# A helical minibinder on the sheet of ribosomal protein bS6

The surface covered by this binder was a face of the β-sheet of bS6, a protein of the bacterial small ribosomal subunit. Nonpolar side chains formed its center, charged residues ringed them, and a loop bearing a tyrosine bordered one side. The binder was a helical protein of 66 residues.

Target sequence: MPIYESIFVCPPDLSTEELEELARKFEKIITQGQGKVISCNKLGRRKLGYEIKGYKEGFMYCLNFNSPPTLIAELEKNYRVTDKVIRHLIVKVDKKKLKEEKATSEESKDEEGKESPTSDV

Starting binder sequence: SEEARRIYRRLKRRTKREFKRLLKEGKSKISPEKLKQFYDIFGIMSENLEDLKRLERLFEKLLKNQ

Backbone model:
Amino acid sequence: MPIYESIFVCPPDLSTEELEELARKFEKIITQGQGKVISCNKLGRRKLGYEIKGYKEGFMYCLNFNSPPTLIAELEKNYRVTDKVIRHLIVKVDKKKLKEEKATSEESKDEEGKESPTSDV
Amino acid sequence: SEEARRIYRRLKRRTKREFKRLLKEGKSKISPEKLKQFYDIFGIMSENLEDLKRLERLFEKLLKNQ
Repeated sequence: MPIYESIFVCPPDLSTEELEELARKFEKIITQGQGKVISCNKLGRRKLGYEIKGYKEGFMYCLNFNSPPTLIAELEKNYRVTDKVIRHLIVKVDKKKLKEEKATSEESKDEEGKESPTSDV
Repeated sequence: SEEARRIYRRLKRRTKREFKRLLKEGKSKISPEKLKQFYDIFGIMSENLEDLKRLERLFEKLLKNQ
């Protein structure tokens, strides 16, 4: 069963209880759709790089979960219709978590203009 | 920090490349909807090193798991 990682962003004026209620809502959607929540990480408050819906800050959450692919459309729909979700993203991730490959050479190549086509995909 | 700036510049360049591919070729490795969603979040999570590391990891997954 595929693994997904999802970020969603909430307004800064929600109480802790409102935030937890929202996170529980999305976790429930996942479990009711035959998925399983692996983790729900509070990434914390962030300053937004630009104002969104009148807000200059937001709370960020990251959900990791297993689910059938057919659940993803339902979760996205729920993000879209929930006014307290400013932005969202769901990404399918591999079963193995790769963490690194911060290739050092990529970090030291601070140029642009030229990309390696090969892609280091 | 310097590491955060390097990741930010690298990720910005990579996302712009995918948008350019959409404009020129009408297609990209990442669906237009996902690319836009990613870019919107990148624009708001671009100052924290841990956020940038997460975003770069997610971008790699978007390229790989189309």

All structures and effects described here were predicted by computation and assessed at the interface, not measured.

At the start, binder helix 2 laid I41 against the target's I7, H88 and L89, and I44 among its V9, L48, Y50, I52 and R87. Helix 3 covered target V91 with L58 and L62. Salt bridges surrounded these contacts, joining binder K34 to target E76, D40 to R87, D51 to R46, K64 to D94, and both R54 and R57 to E5. Each round mutated the running best, initially this design, and was compared with it.

## Round 1: Q37I

Q37I, in helix 2, came out far behind in the prediction and was dropped. The glutamine had only grazed the target's E76, H88 and L89, yet the variant could not be placed reliably. A β-branched, nonpolar residue may have suited this partly polar spot on a helix poorly, but such light contacts did not explain so large a loss.

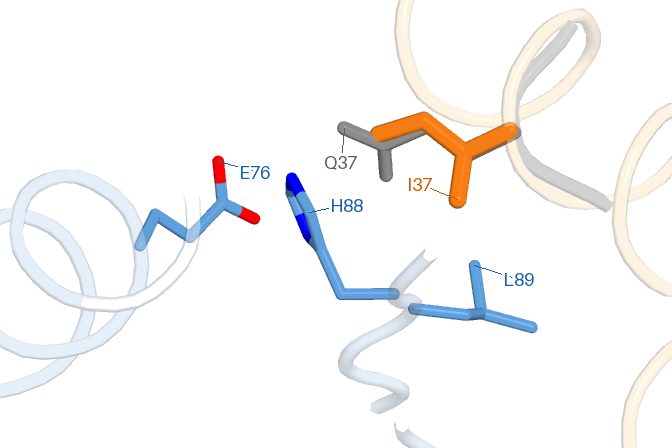
Q37I laid onto the earlier pose, with the old side chain in gray, the new one in orange, and target E76, H88 and L89 in blue. The close-ups each come from a single predicted structure, whose polar contacts are dashed; the text goes by what most predictions agree on, which may be fewer bonds.

## Round 2: E60Y

E60Y, in helix 3, was computed to be about neutral and was not kept. Neither side chain held a lasting contact with the target. Elsewhere, binder R57 gained packing against target K97, while binder I41 lost its contact with target L89.

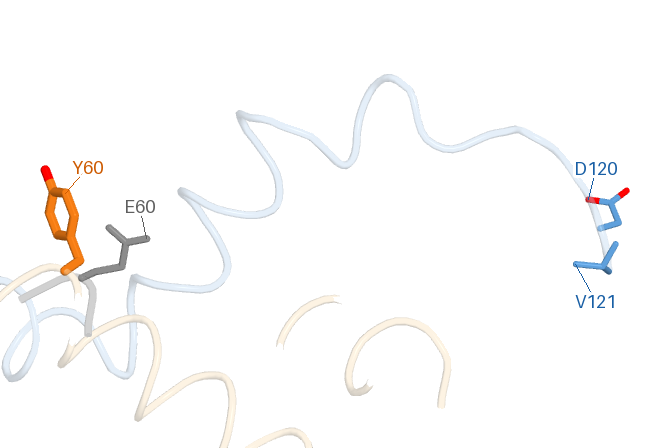
E60Y, shown with target D120 and V121.

## Round 3: I7Y/I44W/L62Y

I7Y/I44W/L62Y was computed to be strongly unfavorable, and no dependable binding mode emerged. The binder's own I7, in helix 1, had made no regular contact, but I44 had fitted between the target's sheet and loop, and L62 had rested on target V91. Larger aromatic rings may have crowded those sites, although no single mutation could be blamed.

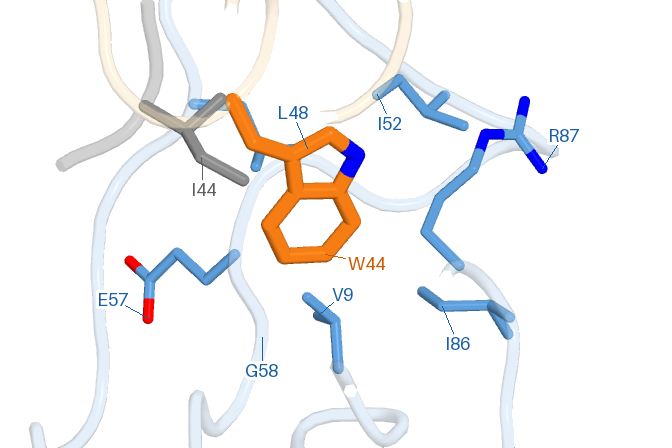
I44W among target residues including V9, L48, I52 and R87.

## Round 4: R17Y/I44K/L55Y

R17Y/I44K/L55Y came out behind in the prediction. The binder shifted, and its K44 touched only target L48 and G49, giving up the isoleucine's contacts with V9, Y50, I52 and R87. Binder position 17 stayed out of contact and position 55 remained marginal, so the loss of nonpolar packing at 44 was the likeliest cause.

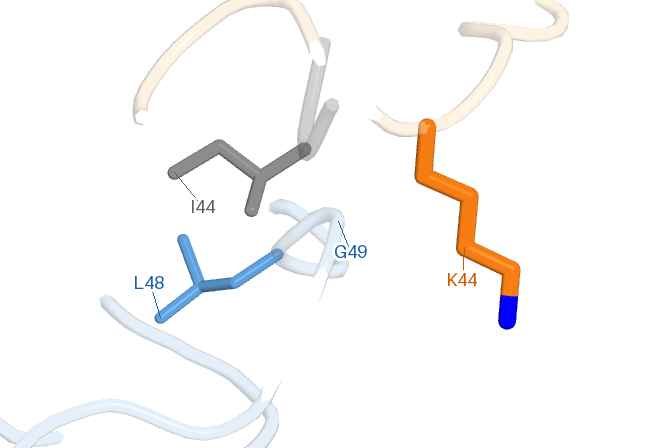
I44K beside target L48 and G49, with the old binder laid onto the new pose.

## Round 5: E33D

E33D left the prediction essentially level, and the running best stood. The glutamate in helix 2 had no consistent partner, and the shorter aspartate merely brushed target R80, apparently too lightly for their opposite charges to matter.

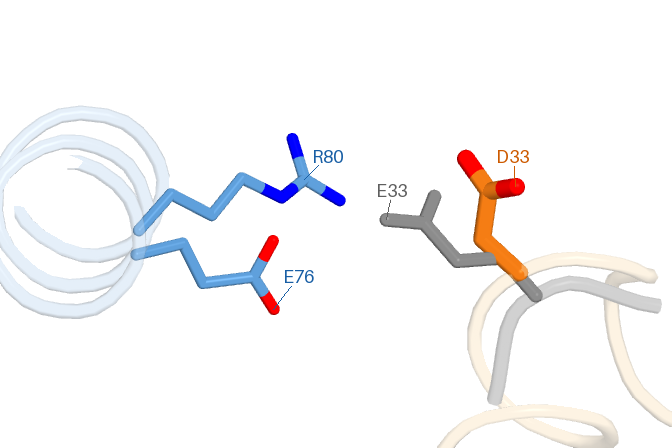
E33D, shown with target E76 and R80.

## Round 6: E60Q

E60Q made no appreciable computed difference and was set aside. Like glutamate and tyrosine before it, glutamine found no stable partner on the target, suggesting that this position contributed little to recognition.

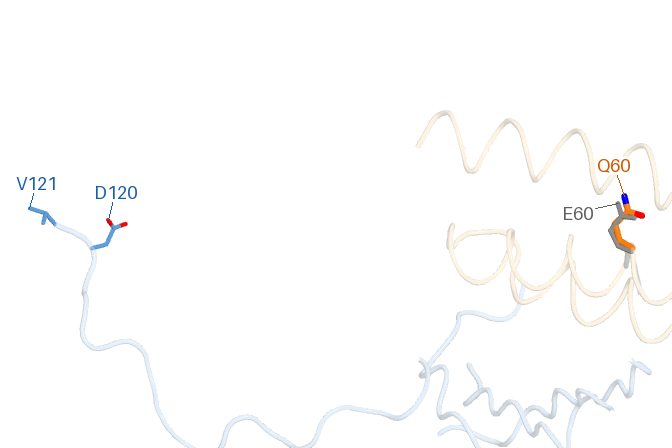
E60Q, shown with target D120 and V121.

## Round 7: R6N/K29W/Q37R

R6N/K29W/Q37R fell far behind in the prediction, with no trustworthy placement of the binder. Its R6, in helix 1, and K29, in a loop, had made no persistent target contacts. Suspicion therefore fell on position 37, already sensitive in round 1, though effects of the other mutations on the fold could not be excluded.

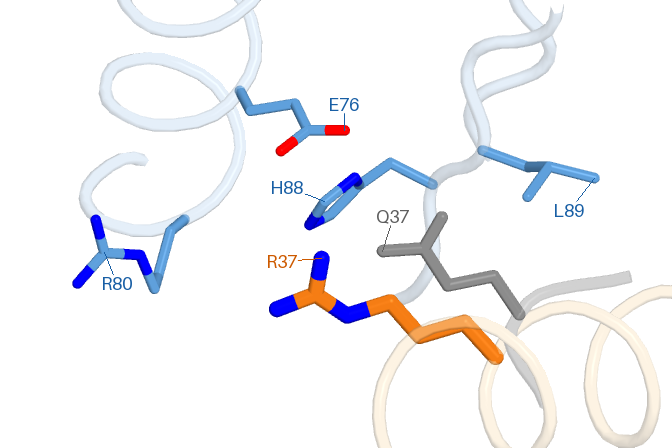
Q37R, shown with target E76, R80, H88 and L89.

## Round 8: G43K

G43K was computed to be favorable and became part of the running best. The glycine in helix 2 had scarcely reached the target's G49 and Y50. In an adjusted pose, the lysine lay against Y50 and formed a hydrogen bond with it. Its hydrocarbon stem and polar tip plausibly suited the tyrosine, and replacing glycine may also have steadied the helix.

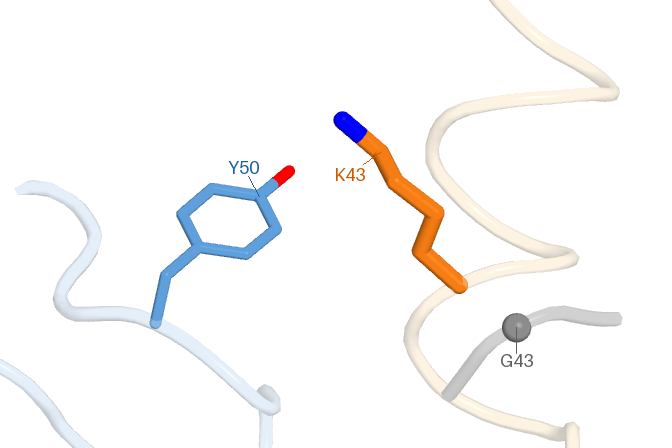
G43K beside target Y50.

## Round 9: R57E

R57E, made on the design now carrying G43K, came out behind in the prediction. The arginine in helix 3 had formed a salt bridge with target E5, whereas the glutamate held no contact. Reversing the charge probably cost a useful attraction to this acidic part of the sheet.

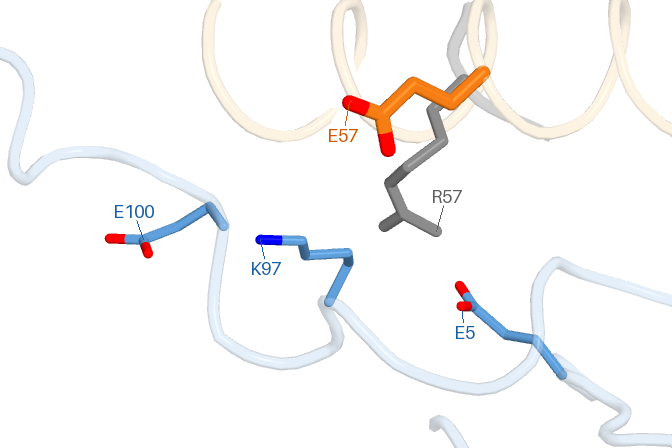
R57E, shown with target E5, K97 and E100.

## Round 10: Q37D/R54V/L58E

Q37D/R54V/L58E was computed to be highly unfavorable. In the running best, binder Q37 hydrogen-bonded to target H88, R54 paired with target E5 and leaned on L43, and L58 covered target E5, I7 and V91. The variant gave no credible complex. Removing a positive charge near E5 while putting an acid on the nonpolar patch offered a likely explanation, but the effects were not separated.

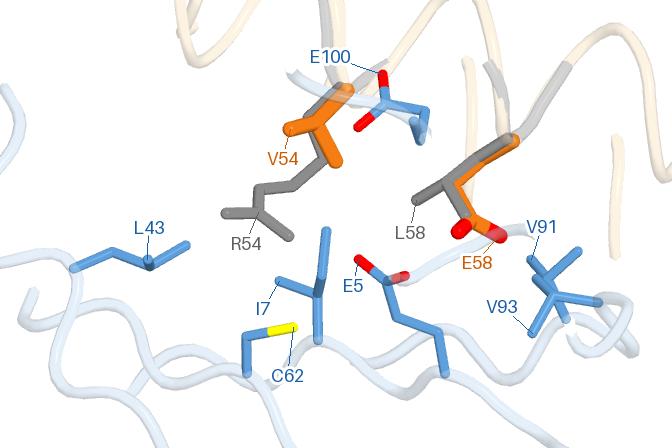
R54V and L58E laid onto the earlier pose, with target residues including E5, I7, L43 and V91.

## Round 11: I41Y/M45Y/E50Y

The prediction put I41Y/M45Y/E50Y far behind, and its position on the target was uncertain. Binder I41 had sat against target I7, R87 and H88, and the loop residue M45 against target I7 and M60, while binder E50 had no regular partner. Rigid tyrosines at 41 and 45 may have been too bulky for the center of the interface.

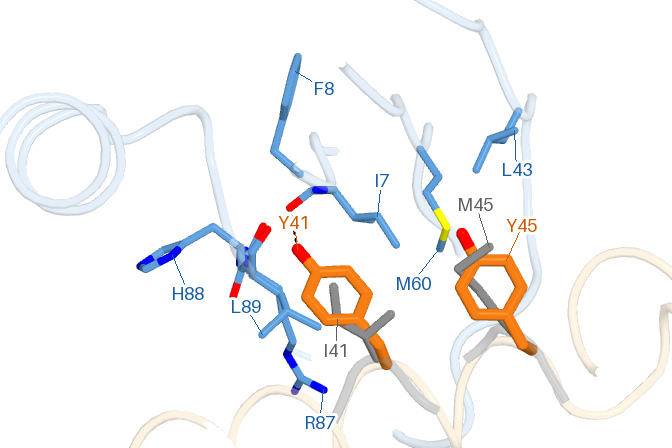
I41Y and M45Y with target residues including I7, M60, R87 and H88.

## Round 12: N48P/D51F/K61E

N48P/D51F/K61E was computed to be unfavorable. Binder P48 reached target R46 and F51 met target M60, but the salt bridge from D51 to R46 disappeared. Binder K61 had by then been paired with target D94, and glutamate put a like charge there instead. The binder also moved, losing contacts made by I41, M45 and N65. The new packing apparently could not repay these losses.

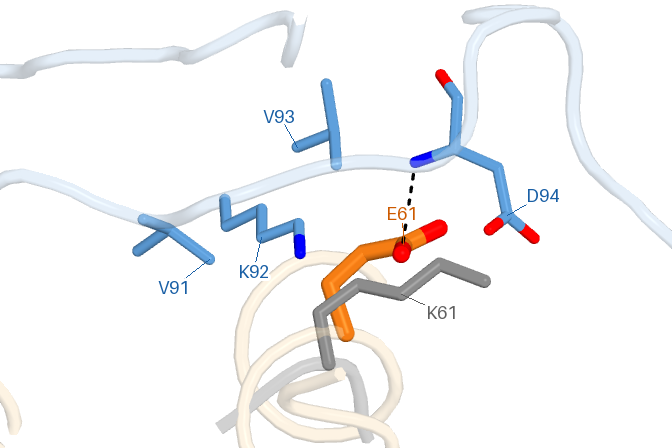
K61E, shown with target V91, K92, V93 and D94.

## Round 13: D51Q

D51Q came out behind in the prediction. The glutamine in helix 3 lay against target L43 and R46 but could not reproduce the aspartate's salt bridge to R46. As the pose changed, binder Q37 lost its hydrogen bond and M45 left target I7, although R54 reached target C62. This single mutation suggested that the negative charge at 51 mattered.

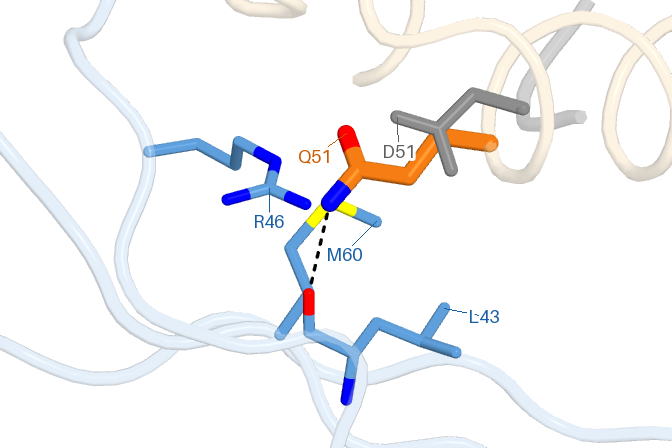
D51Q, shown with target L43, R46 and M60.

## Round 14: K61S

K61S was computed to be roughly neutral and was not adopted. The serine in helix 3 still touched target V93 but gave up the salt bridge to D94. That ion pair at the edge of the interface therefore seemed dispensable.

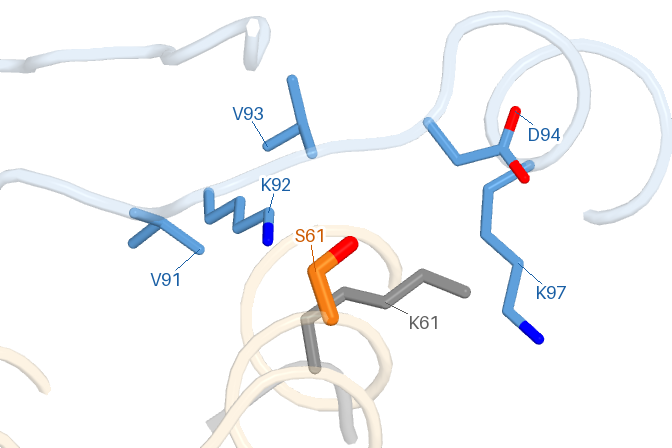
K61S with target residues including V93, D94 and K97.

## Round 15: D40E

D40E drew level in the prediction, leaving the running best unchanged. From helix 2, either acid lay along target R87 and formed a salt bridge with it, so the extra methylene appeared to be easily accommodated.

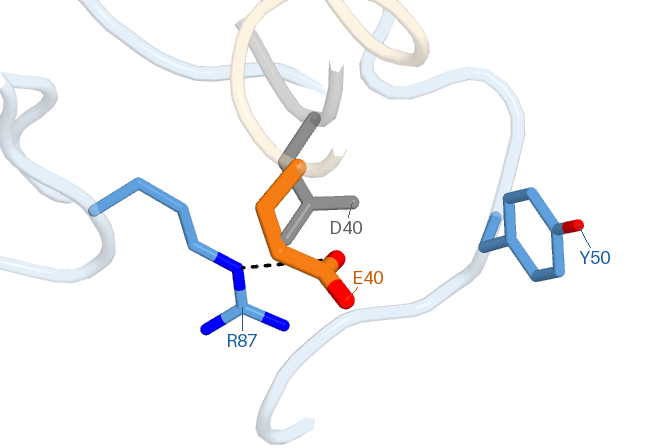
D40E, shown with target Y50 and R87.

## Round 16: R54K/K61I/K64R

R54K/K61I/K64R, all in helix 3, was computed to be unfavorable. In a shifted pose, binder K54 kept the bridge to target E5, and I61 touched target V91 and V93. Binder R64, however, came close to the like-charged target K97. That repulsion, or the loss of arginine's broader hydrogen-bonding group at 54, may have outweighed the added packing.

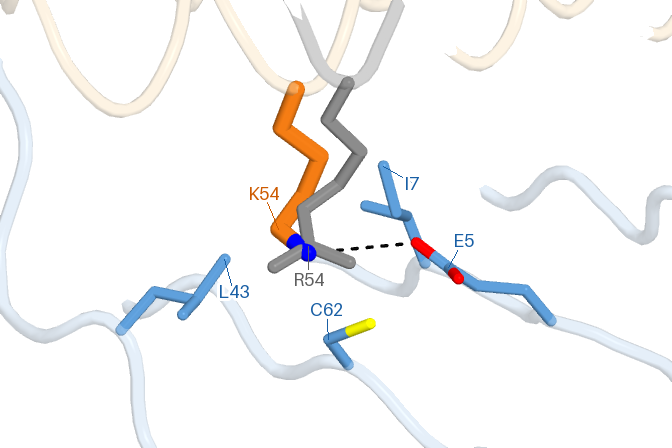
R54K, shown with target E5, I7, L43 and C62.

## Round 17: I44Q/K61V/N65K

I44Q/K61V/N65K finished behind in the prediction. Binder I44 had been touching target R46, L48 and M60; after the binder moved, Q44 met L48 and I52 and made a backbone hydrogen bond to G49. Binder V61 traded the bridge to target D94 for contact with V91, and K65 lost the asparagine's hydrogen bond to the backbone of target K92. That loss and a more polar residue at 44 were both plausible causes.

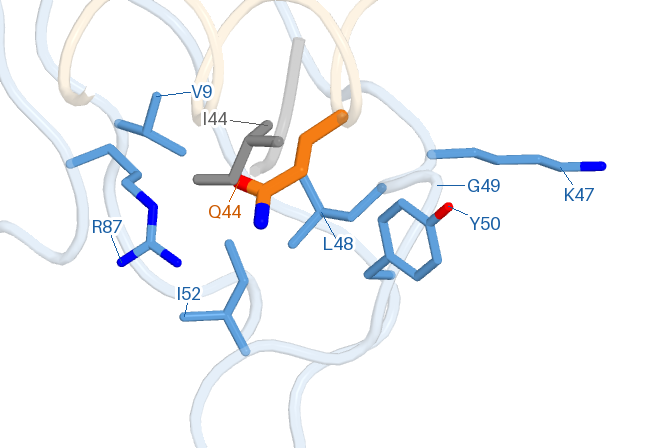
I44Q with target residues including L48, G49, Y50 and I52.

## Round 18: A4R/I41M/E47V

A4R/I41M/E47V came out ahead in the prediction and became the running best. Binder M41 kept the isoleucine's contacts with target I7, R87 and H88 and extended to V9 and L89. Binder R4 stayed out of contact, and V47 only skimmed the target loop. In the new pose, binder I44 gained target Y50 and a backbone hydrogen bond to G49, and N48 reached target R46, while the links from binder Q37 to H88 and D40 to R87 were lost. Flexible methionine may have fitted the sheet better, but it was never tested alone.

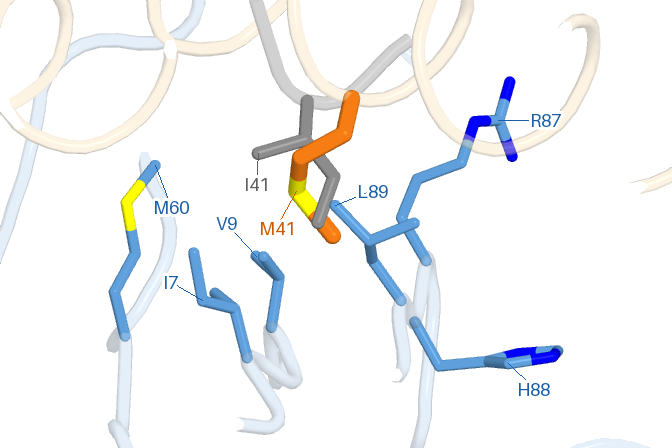
I41M with target residues including I7, V9, R87, H88 and L89.

## Round 19: R10V/R54M/L62V

R10V/R54M/L62V was computed to be strongly unfavorable. Binder M54 still touched target L43 but lost the arginine's salt bridge to E5 and its contact with I7. Binder V62 stayed on target V91, and V10 gave up only a glancing contact with target D110. The binder also shifted, undoing the recent gains at I44 and N48. The loss of R54 was the most plausible cause, though it was not isolated.

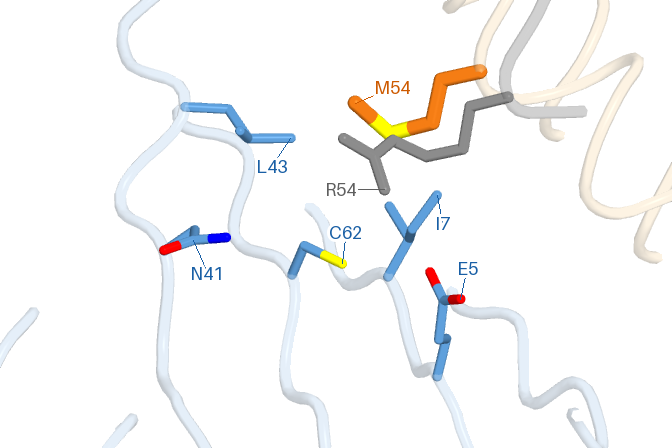
R54M with target residues including E5, I7 and L43.

## What the target wants from a binder

The best design overall came from round 18 and carried A4R/I41M/G43K/E47V. It came out ahead of the start in the prediction, with a confidently modelled interface.

Final binder sequence: SEERRRIYRRLKRRTKREFKRLLKEGKSKISPEKLKQFYDMFKIMSVNLEDLKRLERLFEKLLKNQ

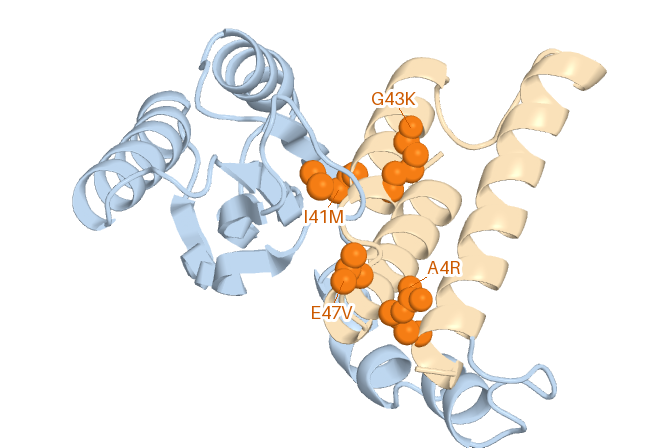
The final complex, with the target in pale blue, the binder in pale orange and the side chains changed from the start as orange spheres.

The predictions favored medium-sized nonpolar side chains over the sheet and its neighboring loop: binder M41 and M45 around target I7, I44 beside target V9 and L48, and L58 and L62 on target V91. Lysine at binder position 43, against target Y50, was the only gain traced to a single mutation.

Around that center, they favored complementary charges, with arginines at binder 54 and 57 facing target E5 and aspartate at 51 facing target R46. Single mutations supported this at 51 and 57. Binder K34 and N65 also hydrogen-bonded to the target backbone, while positions 33, 40, 60 and 61 tolerated the single mutations tried.

The changes to avoid, by these predictions, were removing the charge pairs with target E5 or R46 and replacing binder Q37, despite its modest contacts. On the weaker evidence of combined mutations, they also disfavored large aromatics at 41, 44, 45 or 62, polar or charged residues at 44 or 58, and like charges beside target D94 or K97.